Engineer: What is the target, and where does the binder sit?

Analyst: It is the sulfur carrier subunit of molybdopterin synthase from Pirellulaceae. The binder, a nanobody, covers a patch of strands and loops beside a helix, with a hydrophobic middle and charged edges.

Engineer: The target sequence is: MTSTAPLRILLFAGVRDAAGCDVANVAVDHPVTAAKVIESVAAQIPAAAPLIGVSRLAVDGRYVGPDHVIRHADVELALIPPVSGG

The starting nanobody is: EVQLVESGGGLVQPGGSLRLSCAASGFQVRLAVLAWFRQAPGKEREGVSGIIAIEGSTYYADSVKGRFTISSDNAKNTVYLQMNSLRPEDTAVYYCARLKLTSSGTLSVSDVKYWGKGTLVTVSS

Numbering is sequential along each chain, with no antibody scheme. What touches what?

Analyst: All structures and binding outcomes here are computed, with no experiment behind them. In CDR1, the backbones of Gly26 and Gln28 hydrogen-bond to target Arg62 and Gly61, while Phe27 and Leu31 pack nearby. In CDR2, Ile54 and Glu55 lie against target Phe12, and Glu55 pairs with Arg16. In CDR3, Arg98 and Lys113 form salt bridges with target Glu76, and Leu101 and Thr102 rest on Leu10.

Engineer: The starting design is our baseline. What about changing arginine 98 to phenylalanine and leucine 101 to methionine?

Analyst: Predicted affinity falls sharply, and no reliable pose emerges. Phenylalanine cannot replace Arg98's salt bridge to target Glu76, and methionine may fit differently against Leu10 and Phe12. Either could be responsible.

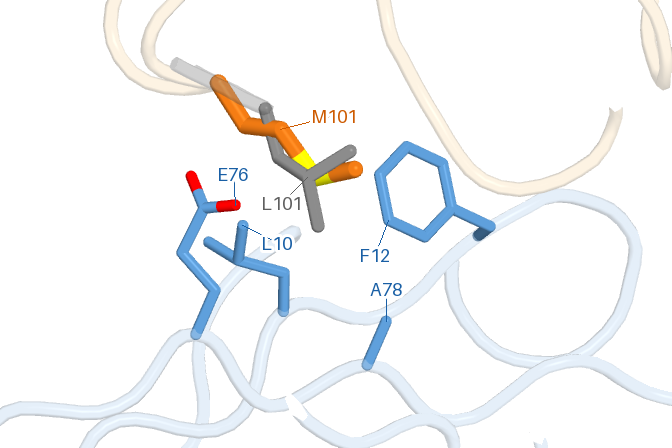
Leucine 101 to methionine, laid onto the earlier pose near target Leu10, Phe12 and Glu76, with the old side chain gray, the new orange and target residues blue. Only one of the repeated predictions is pictured each time, with dashes for its possible hydrogen bonds; the description keeps to bonds found in a majority of the models.

Engineer: And glycine 26 to leucine with arginine 98 to tyrosine?

Analyst: The calculation strongly disfavors the pair and cannot place the binder with confidence. The positive charge facing target Glu76 is again removed, a plausible cause, though Leu26 may contribute.

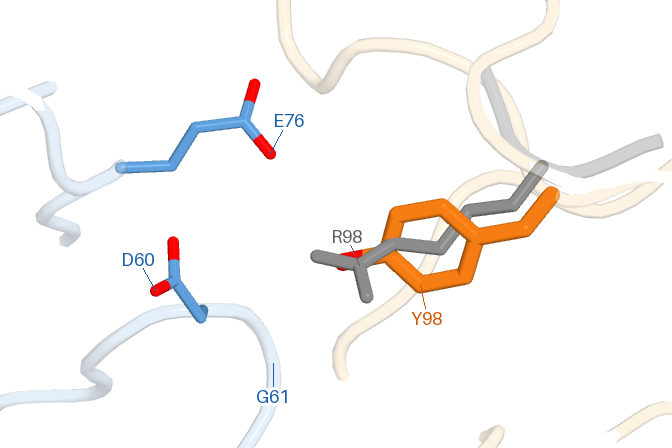
Arginine 98 to tyrosine, near target Asp60, Gly61 and Glu76.

Engineer: Glycine 26 to glutamine and leucine 31 to tyrosine?

Analyst: Predicted binding is greatly reduced, with no dependable pose. Leu31 fits against target Gly61, Arg62 and Tyr63, where a ring might be too bulky, but the changes are not separated.

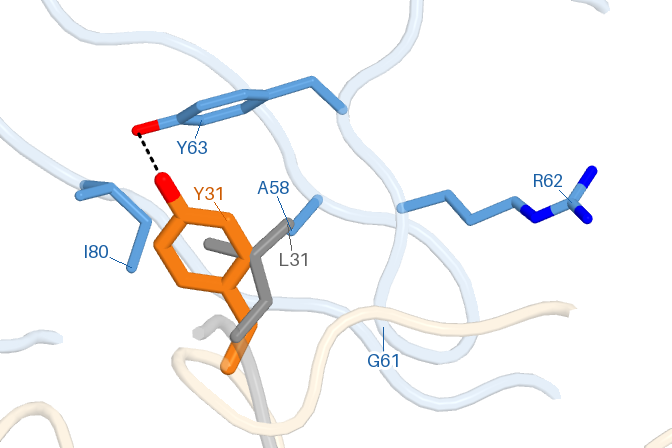
Leucine 31 to tyrosine, near target Gly61, Arg62 and Tyr63.

Engineer: What does isoleucine 54 to tyrosine do alone?

Analyst: The variant is predicted to bind far more weakly, and its placement is uncertain. Ile54 packs against target Phe12, and a large ring with a polar tip probably does not fit that space.

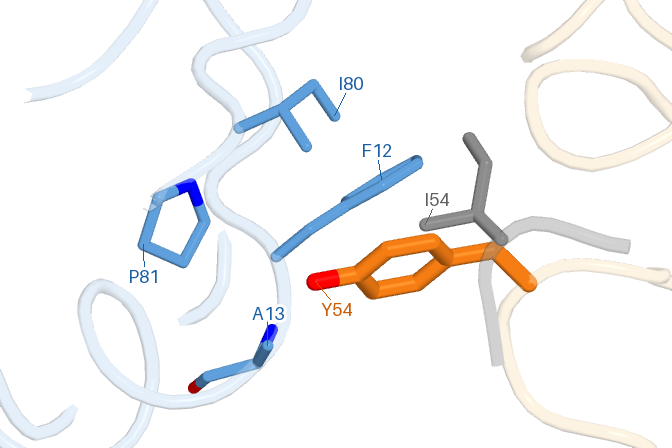
Isoleucine 54 to tyrosine, near target Phe12, Ala13 and Ile80.

Engineer: Phenylalanine 27 to tryptophan with isoleucine 54 to valine?

Analyst: Predicted binding is essentially unchanged, so the baseline stays. Trp27 lies on target Gly61 as phenylalanine does, and Val54 touches Ile80 as well as Phe12. Both keep the original chemical character, which may explain the tolerance.

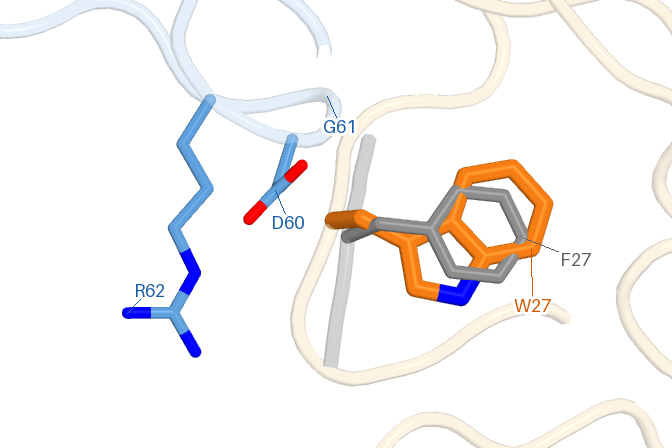
Phenylalanine 27 to tryptophan, near target Asp60, Gly61 and Arg62.

Engineer: Isoleucine 52 to leucine, in CDR2?

Analyst: Predicted affinity rises, and this becomes the baseline. Ile52 has no steady target contact and Leu52 only grazes Phe12. However, binder Arg30 gains a hydrogen bond to target Tyr63, and Glu55 gains one to the backbone of Ala13. The different branching may help the loops settle.

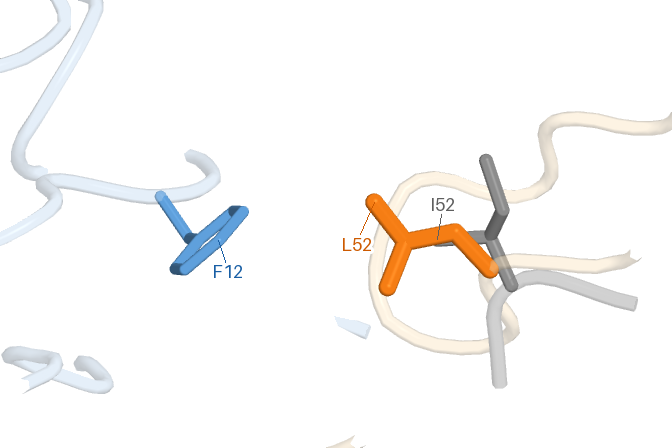
Isoleucine 52 to leucine, near target Phe12.

Engineer: From there, glycine 26 to glutamine and glutamate 55 to methionine?

Analyst: These are strongly disfavored by the calculation. Gln26 hydrogen-bonds to target Arg62, but Met55 only packs on Phe12 and Ala13, giving up the Arg16 salt bridge and the Ala13 hydrogen bond. Binder Ile54 also leaves Phe12. Losing the carboxylate is the likelier cause.

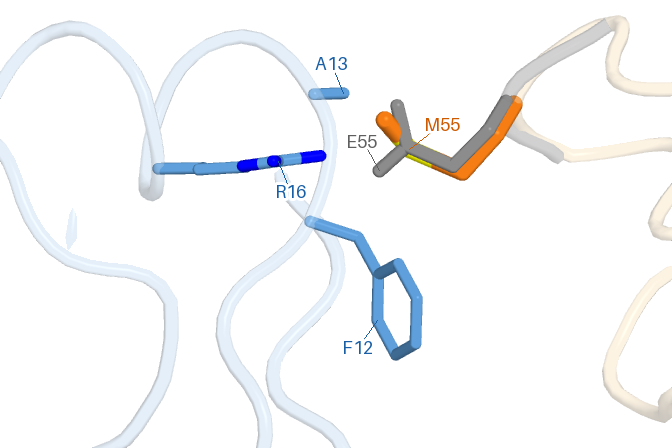
Glutamate 55 to methionine, near target Phe12, Ala13 and Arg16.

Engineer: Glycine 26 to glutamate with threonine 102 to tyrosine?

Analyst: Predicted affinity holds about level, and neither is kept. Glu26 forms a salt bridge with target Arg62, and Tyr102 reaches Arg8 as well as Leu10. Binder Leu101 stops packing on Glu76, so gains and losses may cancel.

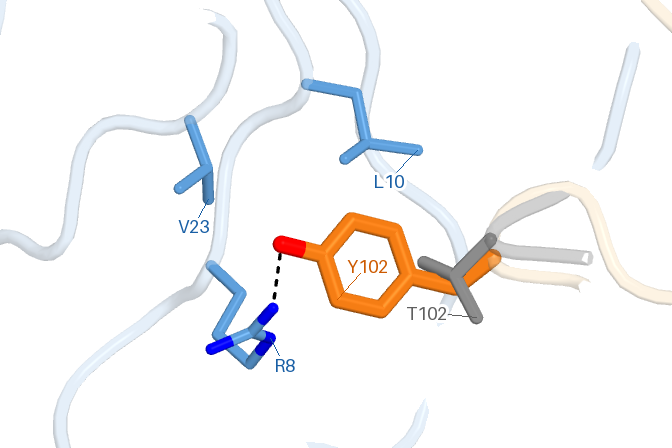
Threonine 102 to tyrosine, near target Arg8, Leu10 and Val23.

Engineer: Alanine 53 to leucine and isoleucine 54 to arginine?

Analyst: Predicted binding drops steeply, leaving no trustworthy pose. Ile54 sits on target Phe12 and Ile80, a hydrophobic surface likely to suit a charged side chain poorly. Ala53 has no steady contact, but enlarging it could distort CDR2.

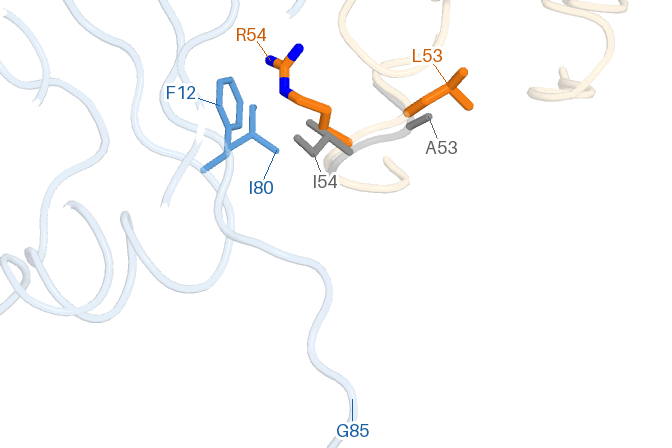
Isoleucine 54 to arginine and alanine 53 to leucine, near target Phe12 and Ile80.

Engineer: Glycine 26 to glutamine with threonine 102 to serine?

Analyst: This design is predicted to bind more tightly, and both changes enter the baseline. Gln26 only brushes target Arg62, as glycine does, while Ser102 trades threonine's packing on Leu10 for faint contact with Arg8 and Leu10. The contacts do not explain the gain.

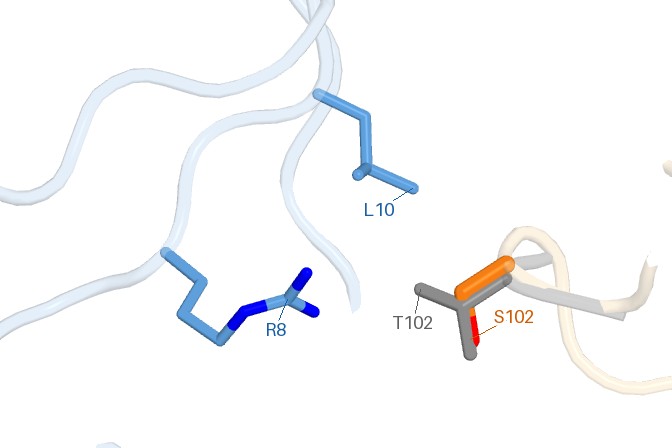
Threonine 102 to serine, near target Arg8 and Leu10.

Engineer: Leucine 34 to methionine and glycine 105 to proline?

Analyst: Predicted binding is improved, so both are carried forward. Neither position contacts the target steadily, before or after, yet binder Ser103 now packs against and hydrogen-bonds to target Asp22. Proline may stiffen CDR3, or methionine may adjust the packing beneath the loops; this trial cannot distinguish them.

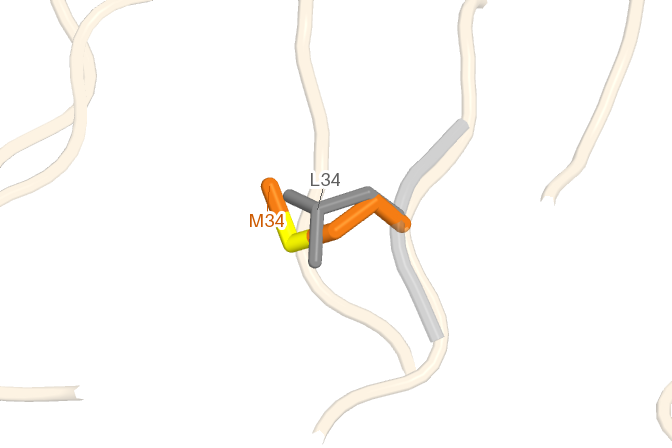
Leucine 34 to methionine, with no target residue close enough to draw.

Engineer: Returning glutamine 26 to glycine, along with serine 103 to asparagine?

Analyst: The calculation shows no clear preference, and the baseline stands. Position 26 skims target Arg62 either way. Asn103 still packs on Asp22 and adds Phe12, but its hydrogen bond moves from Asp22 to the backbone of Leu11, perhaps an even exchange.

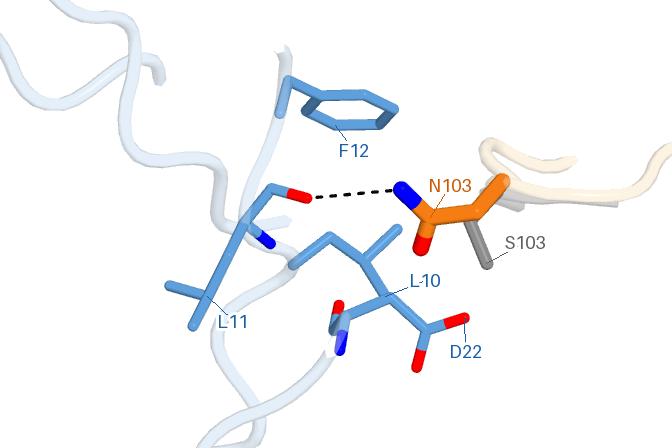
Serine 103 to asparagine, near target Leu11, Phe12 and Asp22.

Engineer: Glutamine 28 to glutamate, again with serine 103 to asparagine?

Analyst: Predicted binding stays about the same, so neither is adopted. Asn103 makes the same exchange. Residue 28 bonds to target Gly61 backbone to backbone, which glutamate does just as glutamine does.

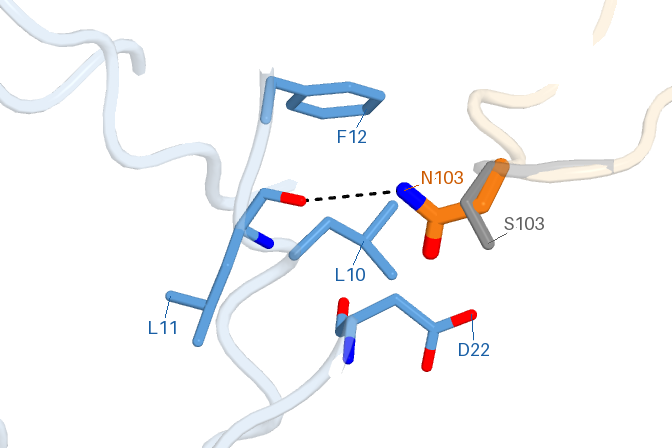
Serine 103 to asparagine, near target Leu10, Leu11, Phe12 and Asp22.

Engineer: Phenylalanine 27 to aspartate and glutamate 55 to leucine?

Analyst: Predicted affinity falls a long way, and the pose is unresolved. Aspartate removes the ring lying on target Gly61, while leucine cannot make glutamate's polar bonds to Arg16 and Ala13. Both losses could matter.

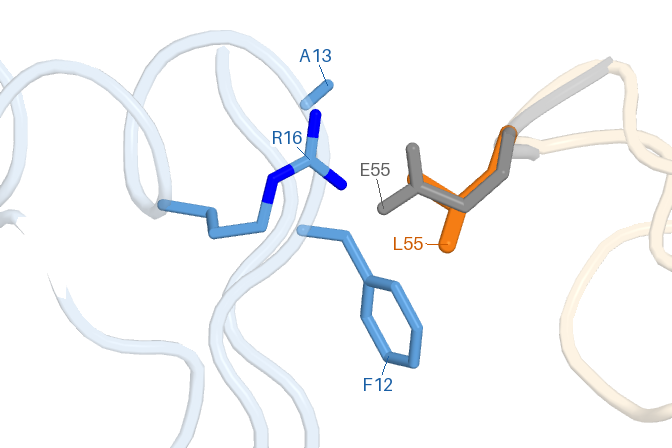
Glutamate 55 to leucine, laid onto the earlier pose near target Phe12, Ala13 and Arg16.

Engineer: Arginine 98 to histidine with lysine 100 to serine?

Analyst: The pair is heavily disfavored by the calculation, with no credible pose. In the baseline, Arg98 bonds to target Glu76 and the backbone of Asp60, while Lys100 just grazes Glu76. Histidine is shorter and mostly neutral, so this acidic patch probably lacks a partner.

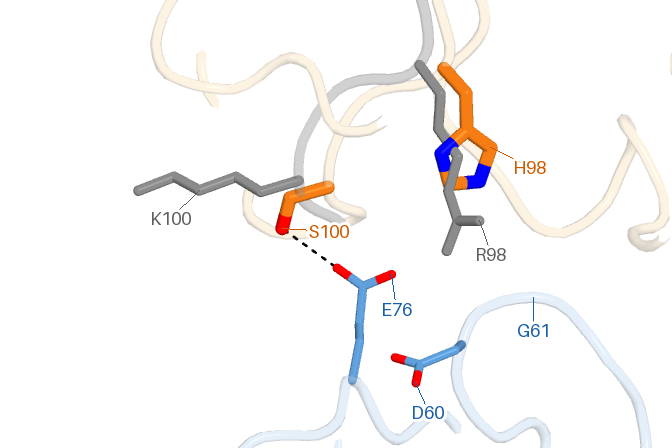
Arginine 98 to histidine and lysine 100 to serine, near target Asp60, Gly61 and Glu76.

Engineer: Leucine 101 to phenylalanine by itself?

Analyst: It is predicted to bind more weakly. Phe101 keeps the packing on target Leu10, Phe12 and Glu76 and the backbone hydrogen bond to Glu76, and also reaches Ala78. No lost contact explains the decline; the rigid ring may simply fit less well.

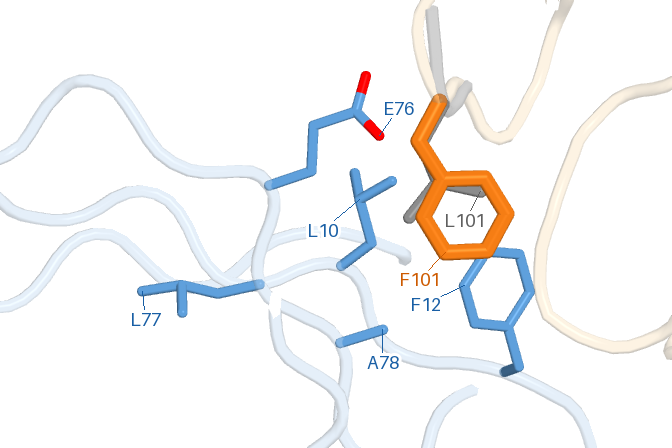
Leucine 101 to phenylalanine, near target Leu10, Phe12, Glu76 and Ala78.

Engineer: Glutamate 55 to proline and serine 102 to tyrosine?

Analyst: Predicted binding is much reduced, and the binder has no convincing placement. Ser102 only skims target Leu10 and Phe12, and tyrosine is tolerated there in an earlier pairing. Suspicion therefore falls on proline, which removes the Arg16 salt bridge and constrains CDR2.

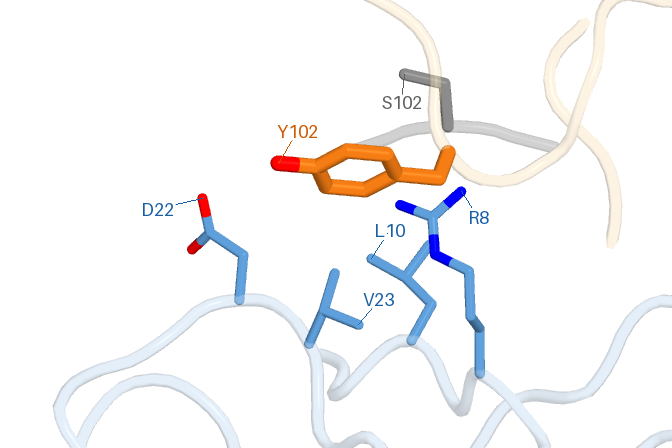
Serine 102 to tyrosine, near target Arg8, Leu10 and Asp22.

Engineer: Leucine 31 to threonine with glutamate 55 to aspartate?

Analyst: Predicted affinity falls markedly. Asp55 keeps the salt bridge to target Arg16 but loses Phe12 and Ala13, suggesting that reach matters alongside charge. Thr31 loses Arg62, touches Ala58 and hydrogen-bonds to the backbone of Gly61. Binder Gln28 gains a bond to the backbone of target Tyr63, and Leu52 packs on Phe12, evidently without compensating. Either change may be costly.

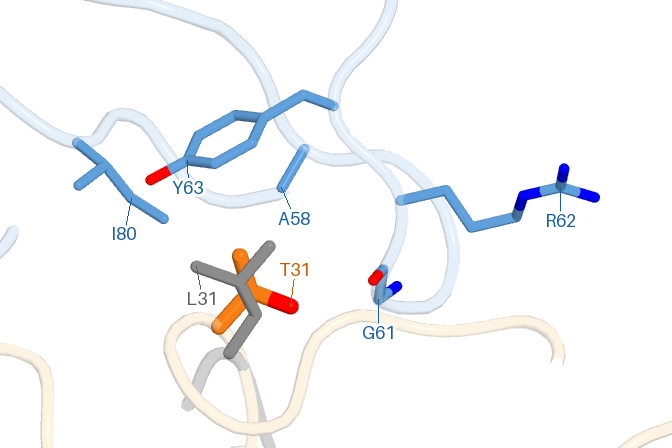
Leucine 31 to threonine, near target Ala58, Gly61, Tyr63 and Ile80.

Engineer: Leucine 31 to asparagine and lysine 100 to aspartate?

Analyst: This variant is predicted to bind much more weakly, with no settled pose. Asparagine puts a polar group where leucine meets target Tyr63 and Ile80, and Asp100 may repel Glu76.

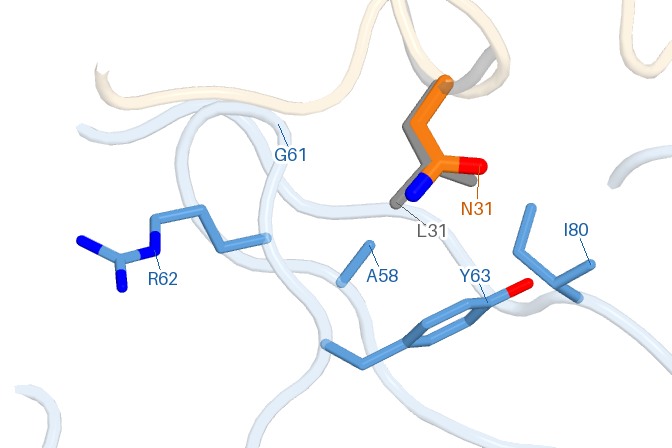
Leucine 31 to asparagine, laid onto the earlier pose near target Gly61, Tyr63 and Ile80.

Engineer: Which design comes out best?

Analyst: The baseline carrying Gln26, Met34, Leu52, Ser102 and Pro105. It is predicted to bind far more tightly than the start, with a confidently modelled interface. Its sequence is: EVQLVESGGGLVQPGGSLRLSCAASQFQVRLAVMAWFRQAPGKEREGVSGILAIEGSTYYADSVKGRFTISSDNAKNTVYLQMNSLRPEDTAVYYCARLKLSSSPTLSVSDVKYWGKGTLVTVSS

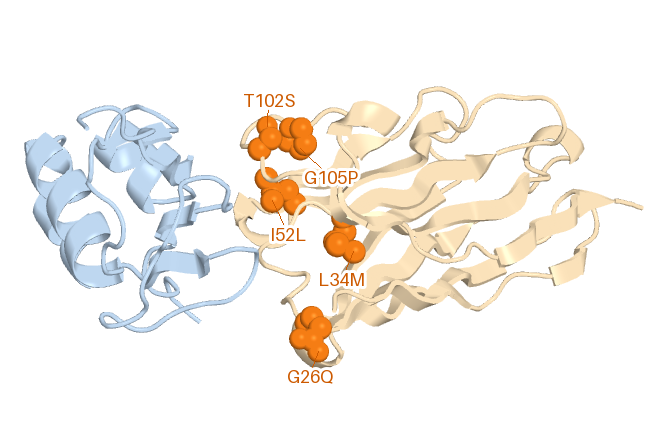
The final complex, with the target pale blue, the binder pale orange and side chains that differ from the start as orange spheres.

Engineer: What does this target want from a binder?

Analyst: The predictions favor compact hydrophobic side chains flanked by matched charges. On the binder, that means Leu31 against target Tyr63 and Ile80, isoleucine or valine at 54 against Phe12, and Leu101 over Leu10 and Phe12. Glu55 has the reach for Arg16 and Ala13, while Arg98 and Lys113 answer Glu76. Support comes from an aromatic at 27 and the backbone of 28 at target Gly61, Arg30 at Tyr63, and serine or asparagine at 103 beside Asp22.

The predictions disfavor aromatic rings at 54 and 101, and every tested variant replacing Leu31, Glu55 or Arg98, though those always include another change. The predicted gains come from changes at the rim or off the interface that leave these central residues in place.